The binder covered a largely helical surface of an OmpH family outer membrane protein from the Microgenomates group. Lysines and arginines were plentiful there, interspersed with hydrophobic side chains, and the site also took in a short stretch of loop. The binder was a 64-residue minibinder with two helices joined by a loop.

Target sequence: MKRLAVVVLTGLMLASPVMARDATKSGTRREEFKQKLQTVKDERKKKIVERADAKLAEINKRRTDAMTRHLDKMSEILAKVKARGGDTTAAEAAVAEARSAVAAQAAKVYTITITTEDKLKINVGETMKALITDLRNLHEGKIVPARKAVSDAIKSI

Starting binder sequence: MSLEEELRESSREYASEALRDKEELKRLYLEVREELPDKGPGPEEFSEDVLAMIDEMMEIVADP

All structures and all statements about binding came from prediction, and none from measurement. Each mutant carried one swap in the binder and was compared with the reference, the best design up to that point, beginning with the starting sequence.

## Mutant 1: Leu28Glu

Given Leu28Glu in the first helix, the model expected essentially unaltered binding. Glutamate kept the leucine's contacts with target Ala52, Lys55 and Met128 and added a salt bridge to Arg51. Nearby, binder Leu25 shifted from target Ile59 to Ile132. The new charge pair may only have repaid the loss of hydrophobic character. The swap was not kept.

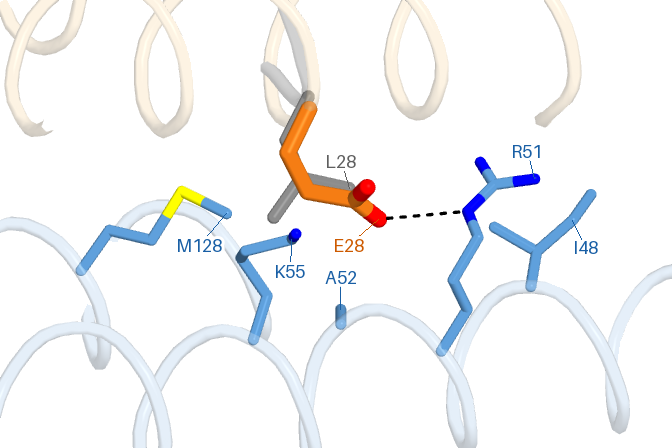
Leu28Glu, with the old side chain in gray, the new one in orange, and target Ile48, Arg51, Ala52, Lys55 and Met128 in blue. In every panel, a dashed line is a polar contact in that particular model; the text follows the consensus of the predictions, so the two can differ.

## Mutant 2: Leu36Arg

Under Leu36Arg, predicted affinity went down. This loop leucine had nestled among target Lys45, Ile48, Leu120 and Lys121. Arginine gave up that packing and hydrogen-bonded to the backbone of target Glu117, with its positive charge close to Lys45. Binder Asp38 also lost its bond to the target Leu120 backbone. Lost packing and charge repulsion probably both contributed, and leucine stayed.

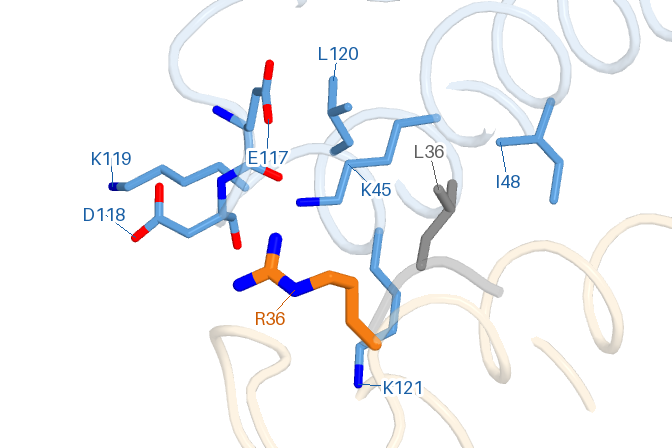
Leu36Arg beside target Lys45, Ile48 and the stretch from Glu117 to Lys121.

## Mutant 3: Met53Glu

With Met53Glu in place, the modelled binder engaged the target about as well as the reference did. Methionine, in the second helix, had rested against target Lys129 and Ile132. Glutamate retained only the Lys129 contact and formed no salt bridge despite the complementary charge. The reference was unchanged.

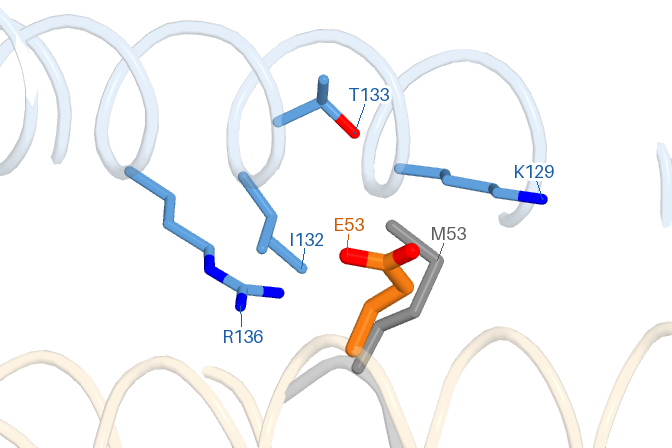
Met53Glu with target Lys129, Ile132, Thr133 and Arg136.

## Mutant 4: Met53Gln

The model suggested that Met53Gln left affinity about where it was. Like glutamate, neutral glutamine touched target Lys129 and let go of Ile132. Together, the two mutants implied that neither charge nor the reach to Ile132 mattered much at this position. Methionine was retained.

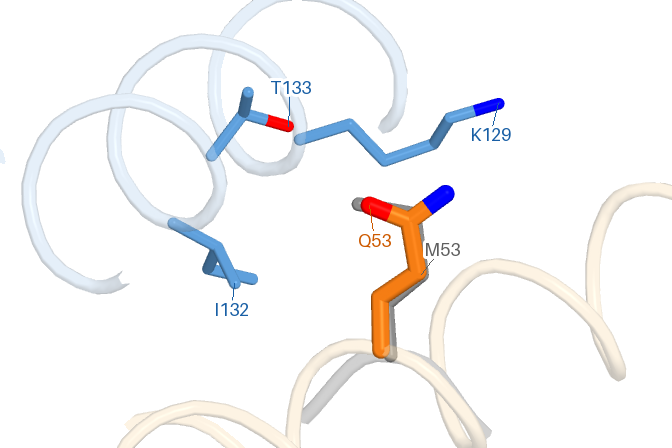
Met53Gln with target Lys129, Ile132 and Thr133.

## Mutant 5: Asp38Glu

Next came Asp38Glu, which made no real difference to predicted binding. The loop aspartate had hydrogen-bonded to the backbone of target Leu120, Lys121 and Ile122. The longer glutamate kept the bonds to Lys121 and Ile122, while binder Lys39 lost its backbone bond to target Asp118. The loop seemed able to accommodate either acid, and aspartate stayed.

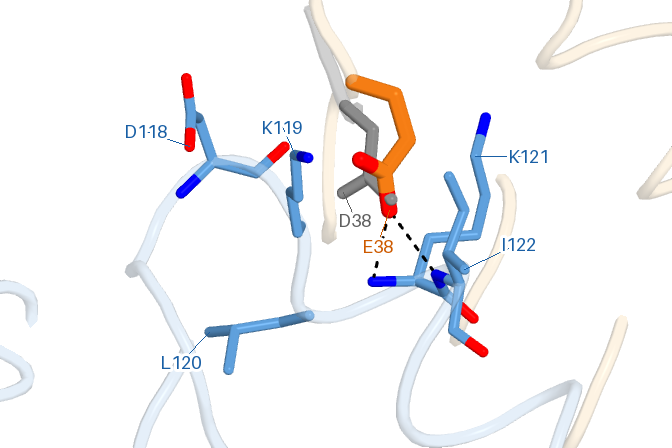
Asp38Glu alongside target Asp118, Lys119, Leu120, Lys121 and Ile122.

## Mutant 6: Met57Phe

Met57Phe, in the binder's second helix, left computed binding much as it was. Methionine had lain against target Arg63 and Ile132, whereas the ring met Ile132 and Leu135. The salt bridge from binder Asp63 to target Arg147 also disappeared. This looked like an even exchange of nonpolar contacts, and it was not carried forward.

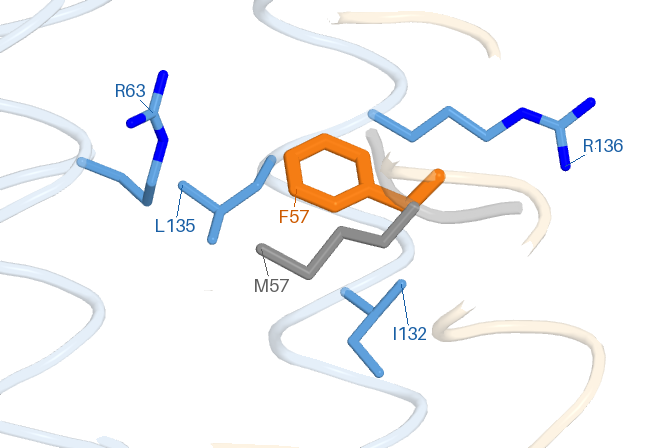
Met57Phe with target Arg63, Ile132, Leu135 and Arg136.

## Mutant 7: Ile54Leu

Given Ile54Leu, binding was expected to remain about the same. Moving the branch in the side chain transferred its contact from target Met128 to Ile132, and binder Asp63 again lost its pairing with target Arg147. Either hydrophobic partner apparently served, so isoleucine remained.

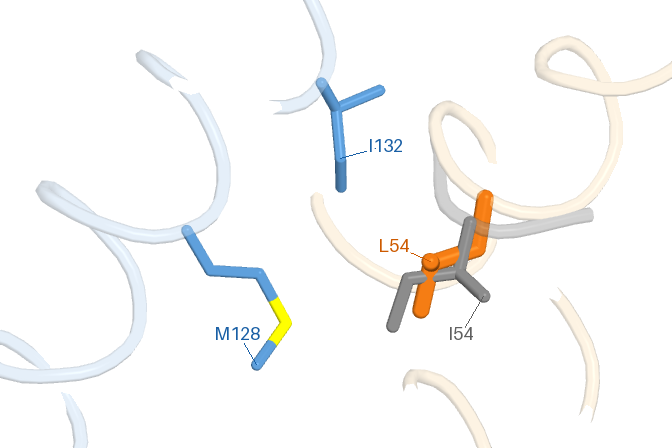
Ile54Leu with target Met128 and Ile132.

## Mutant 8: Tyr29Trp

Under Tyr29Trp, modelled affinity held steady. Tyrosine had leaned on target Met128 from the first helix, and the larger indole reached Lys121 and Gly125 as well. Binder Asp38 traded contact with target Asp118 for Ile122, and binder Asp21 lost its packing against target Arg62. The wider footprint brought no clear benefit and was not adopted.

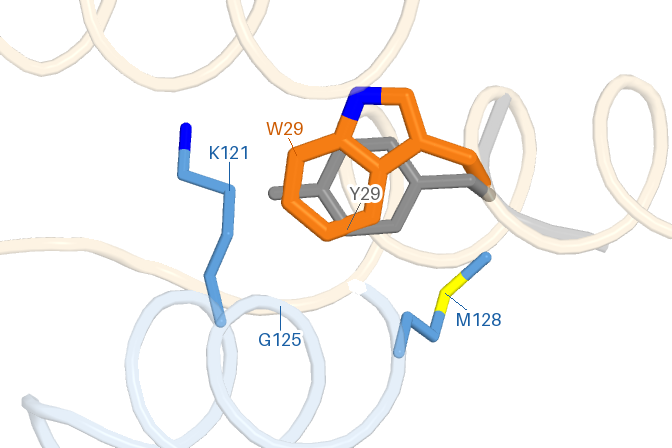
Tyr29Trp with target Lys121, Gly125 and Met128.

## Mutant 9: Pro43Ser

With Pro43Ser in place, the binder was predicted to engage the target better than the reference did. Proline, early in the second helix, had only grazed target Lys121. Serine hydrogen-bonded to that lysine, and so did binder Ser47, one turn along. Binder Asp38 gained contact with target Ile122, while binder Asp21 lost its packing against target Arg62.

A small hydroxyl side chain plausibly suited the lysine better than a ring with no polar group to offer, although removing proline may also have let the backbone settle. This mutant became the reference.

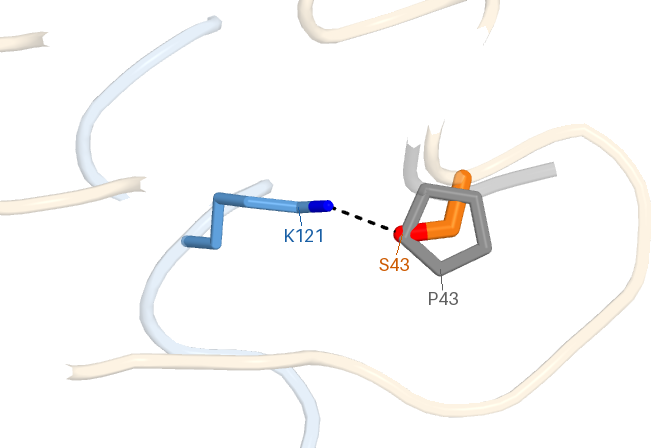
Pro43Ser beside target Lys121.

## Mutant 10: Ser43Thr

The model suggested that Ser43Thr left affinity near that of the new reference. Threonine merely brushed target Lys121 and Ile122, and the hydrogen bonds from binder positions 43 and 47 to Lys121 were lost. Binder Tyr29, however, gained a bond to that lysine's backbone. Either this compensated, or replacing proline had mattered more than the serine's own bond. Serine was kept.

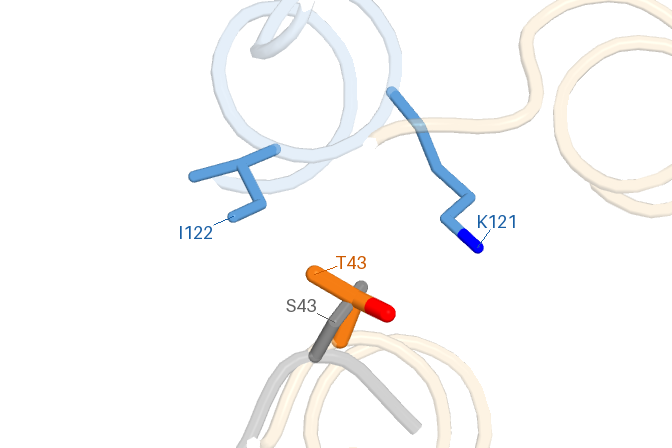
Ser43Thr with target Lys121 and Ile122.

## Mutant 11: Leu3Ile

The next swap, Leu3Ile, did not appreciably change predicted binding. Leucine had sat against target Lys80, Arg84 and Ile154. Isoleucine preserved those contacts and added Ile77 and Val81. The patch appeared to accept either aliphatic shape, and the reference kept leucine.

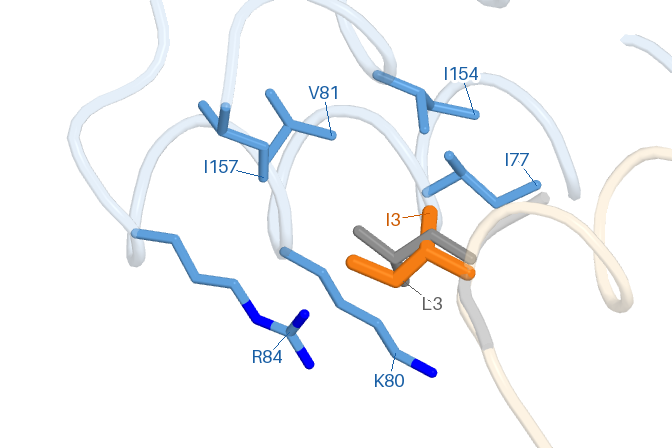
Leu3Ile with target Ile77, Lys80, Val81, Arg84, Ile154 and Ile157.

## Mutant 12: Phe46Trp

Phe46Trp, in the binder's second helix, weakened computed binding. Phenylalanine had lain across target Ile122, Gly125, Glu126 and Lys129. Tryptophan touched Lys121 in place of Lys129, and binder Tyr29 and Val50 both lost contact with target Gly125. Glycine lets a neighbouring helix approach closely, and the bulkier ring may have obstructed that approach. The swap was dropped.

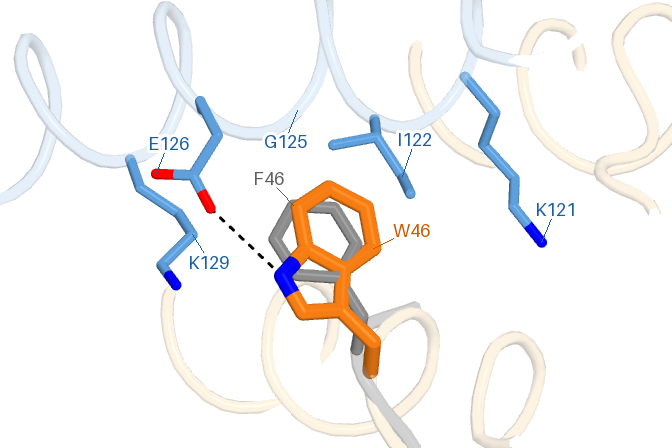
Phe46Trp with target Lys121, Ile122, Gly125, Glu126 and Lys129.

## Mutant 13: Tyr29Trp

Given Tyr29Trp again, now on the Ser43 background, the model expected binding to be largely unaltered. Here tyrosine already reached target Gly125 and Met128. Tryptophan added Lys121, but binder Arg33 lost its own contact with that lysine, which may have cancelled any gain. Tyrosine stayed.

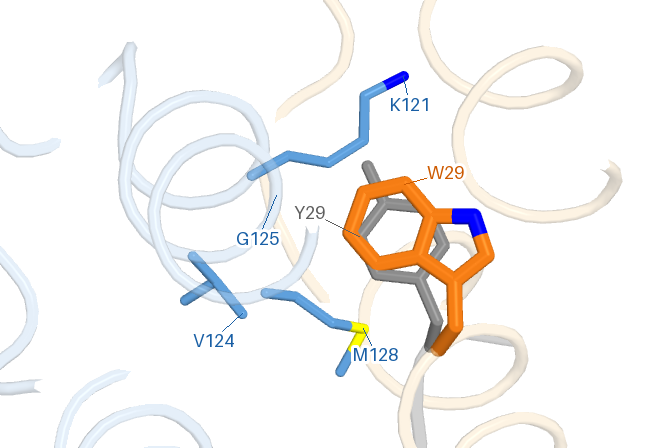
Tyr29Trp with target Lys121, Val124, Gly125 and Met128.

## Mutant 14: Glu6Asp

Under Glu6Asp, predicted affinity stayed roughly level. The shorter acid still touched target Ile77 but no longer formed a salt bridge with Lys80. That bridge probably contributed little, as is common when water competes for a charge pair. Glutamate was retained.

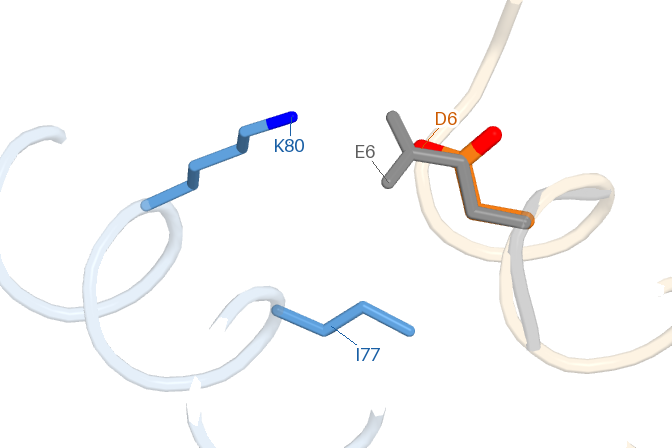
Glu6Asp with target Ile77 and Lys80.

## Mutant 15: Phe46Ala

With Phe46Ala in place, modelled binding was about as good as the reference's. Alanine kept none of the ring's contacts with target Ile122, Gly125, Glu126 and Lys129. Binder Tyr29 also left target Gly125, and binder Ser47 lost its bond to target Lys121. The contacts did not explain why this cost so little. Alongside Phe46Trp, it suggested that excess bulk mattered more here than missing packing. Phenylalanine remained.

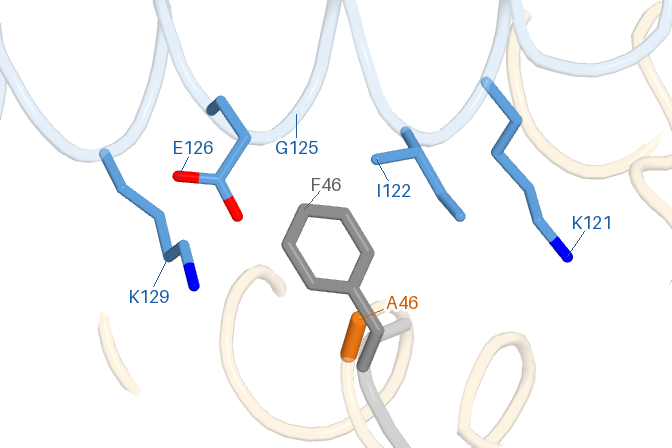
Phe46Ala with target Lys121, Ile122, Gly125, Glu126 and Lys129.

## Mutant 16: Tyr14Phe

The model suggested that Tyr14Phe left affinity close to where it had been. Removing the hydroxyl ended the hydrogen bond to target His139. The ring stayed against target Ala66, Met67, His70 and His139, and exchanged Ile143 for Arg63. The hydroxyl therefore seemed dispensable, though the swap was not taken up.

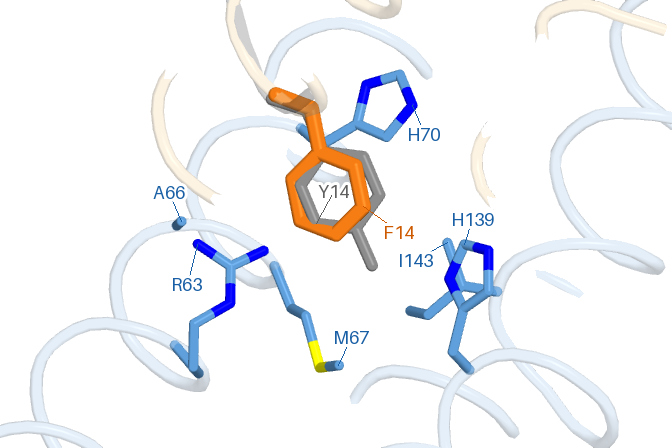
Tyr14Phe with target Arg63, Ala66, Met67, His70, His139 and Ile143.

## Mutant 17: Lys22Phe

Then came Lys22Phe, which helped predicted binding. The lysine, in the first helix, had made no lasting contact with the target, whereas phenylalanine reached target Leu135. Binder Tyr29 gained contact with target Val124 and a hydrogen bond to the Lys121 backbone, and binder Arg20 no longer sat near the like charge of target Arg62. Against that, binder Ser47 lost its bond to target Lys121, and binder Ile60 left target His139.

The gain probably came from covering a hydrophobic residue, from removing a positive charge near a basic surface, or from both. This mutant became the reference, with Ser43 carried along.

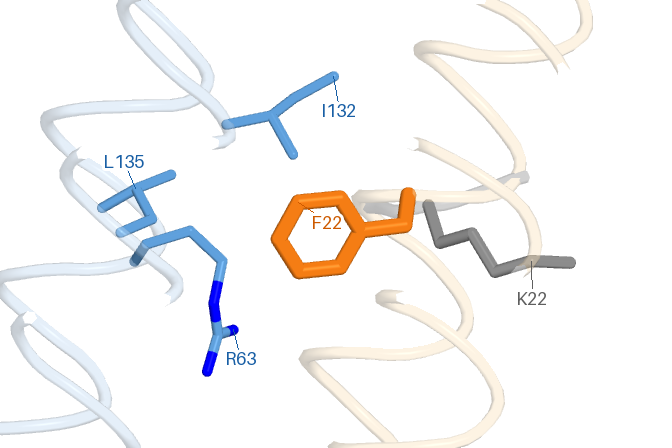
Lys22Phe with target Arg63, Ile132 and Leu135.

## Mutant 18: Asp38Ala

Asp38Ala, in the binder's loop, left computed binding about as it was. The side-chain bonds to the backbone of target Leu120, Lys121 and Ile122 vanished, as did the bond from binder Ser43 to Lys121. In their place, the binder's backbone bonded to the target's, Ala38 to target Asp118 and Pro37 to target Leu120. This rearrangement may have made up for the missing carboxylate. Aspartate was kept.

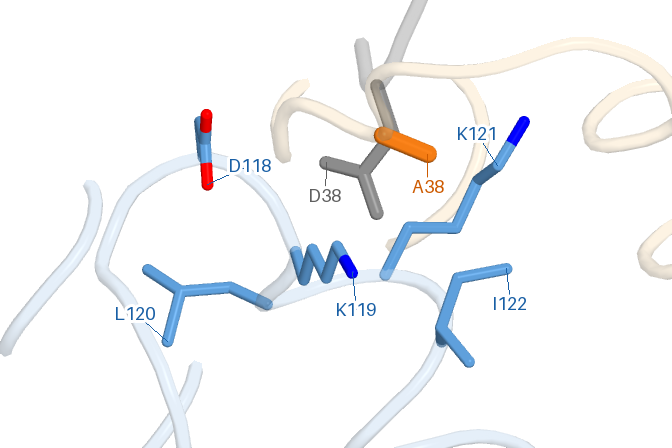
Asp38Ala alongside target Asp118, Lys119, Leu120, Lys121 and Ile122.

## Mutant 19: Glu24Tyr

Given Glu24Tyr, the model expected little change in binding. Glutamate had formed salt bridges with target Lys55 and Arg62, while tyrosine only skimmed Ile59. Farther off, binder Glu4 picked up a contact with target Ile154. The lost bridges seemed to have had little net value, and the reference stood.

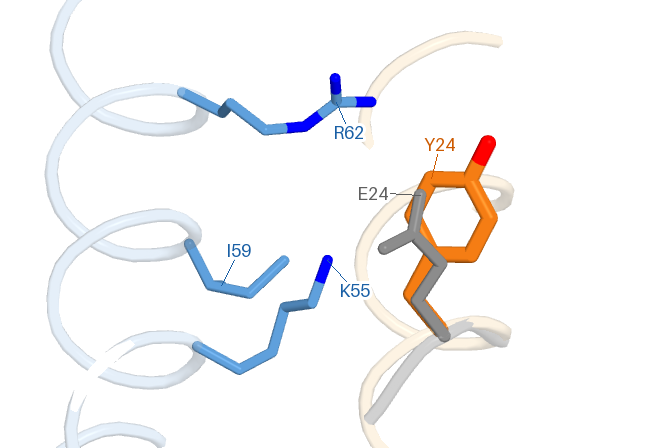
Glu24Tyr with target Lys55, Ile59 and Arg62.

## The best design and what the predictions favored

The best design of the series was Lys22Phe/Pro43Ser. It was predicted to bind far better than the starting sequence, and its interface was modelled with confidence.

Final binder sequence: MSLEEELRESSREYASEALRDFEELKRLYLEVREELPDKGPGSEEFSEDVLAMIDEMMEIVADP

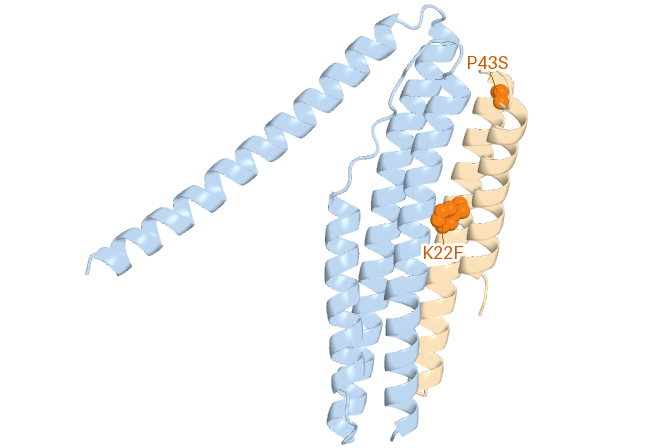
The whole final complex, with the target in pale blue, the binder in pale orange and the Lys22Phe/Pro43Ser side chains as orange spheres.

The predictions pointed most clearly to binder positions 22, 36 and 43. They favored a hydrophobic ring over lysine at 22, facing target Leu135, and leucine over arginine at 36, against target Ile48 and Leu120. At 43, beside target Lys121, they favored a small hydroxyl residue, serine or threonine, over proline.

Much of the remaining modelled interface lay along the binder's first helix, with aliphatic side chains at 3, 7, 25 and 32 and aromatic ones at 14 and 29, supported by hydrophobic residues at 50, 54 and 57 in the second. Similar side chains were interchangeable at those of these positions that were tested. Binder acids complemented the target's lysines and arginines, but adding a salt bridge at 28 or removing those at 6 or 24 barely moved predicted affinity. Since each swap was made alone, several such losses together might not be tolerated.

The predictions argued against placing a positive charge at binder position 36, next to target Lys45, and against enlarging position 46 to tryptophan over target Gly125, where phenylalanine or even alanine sufficed.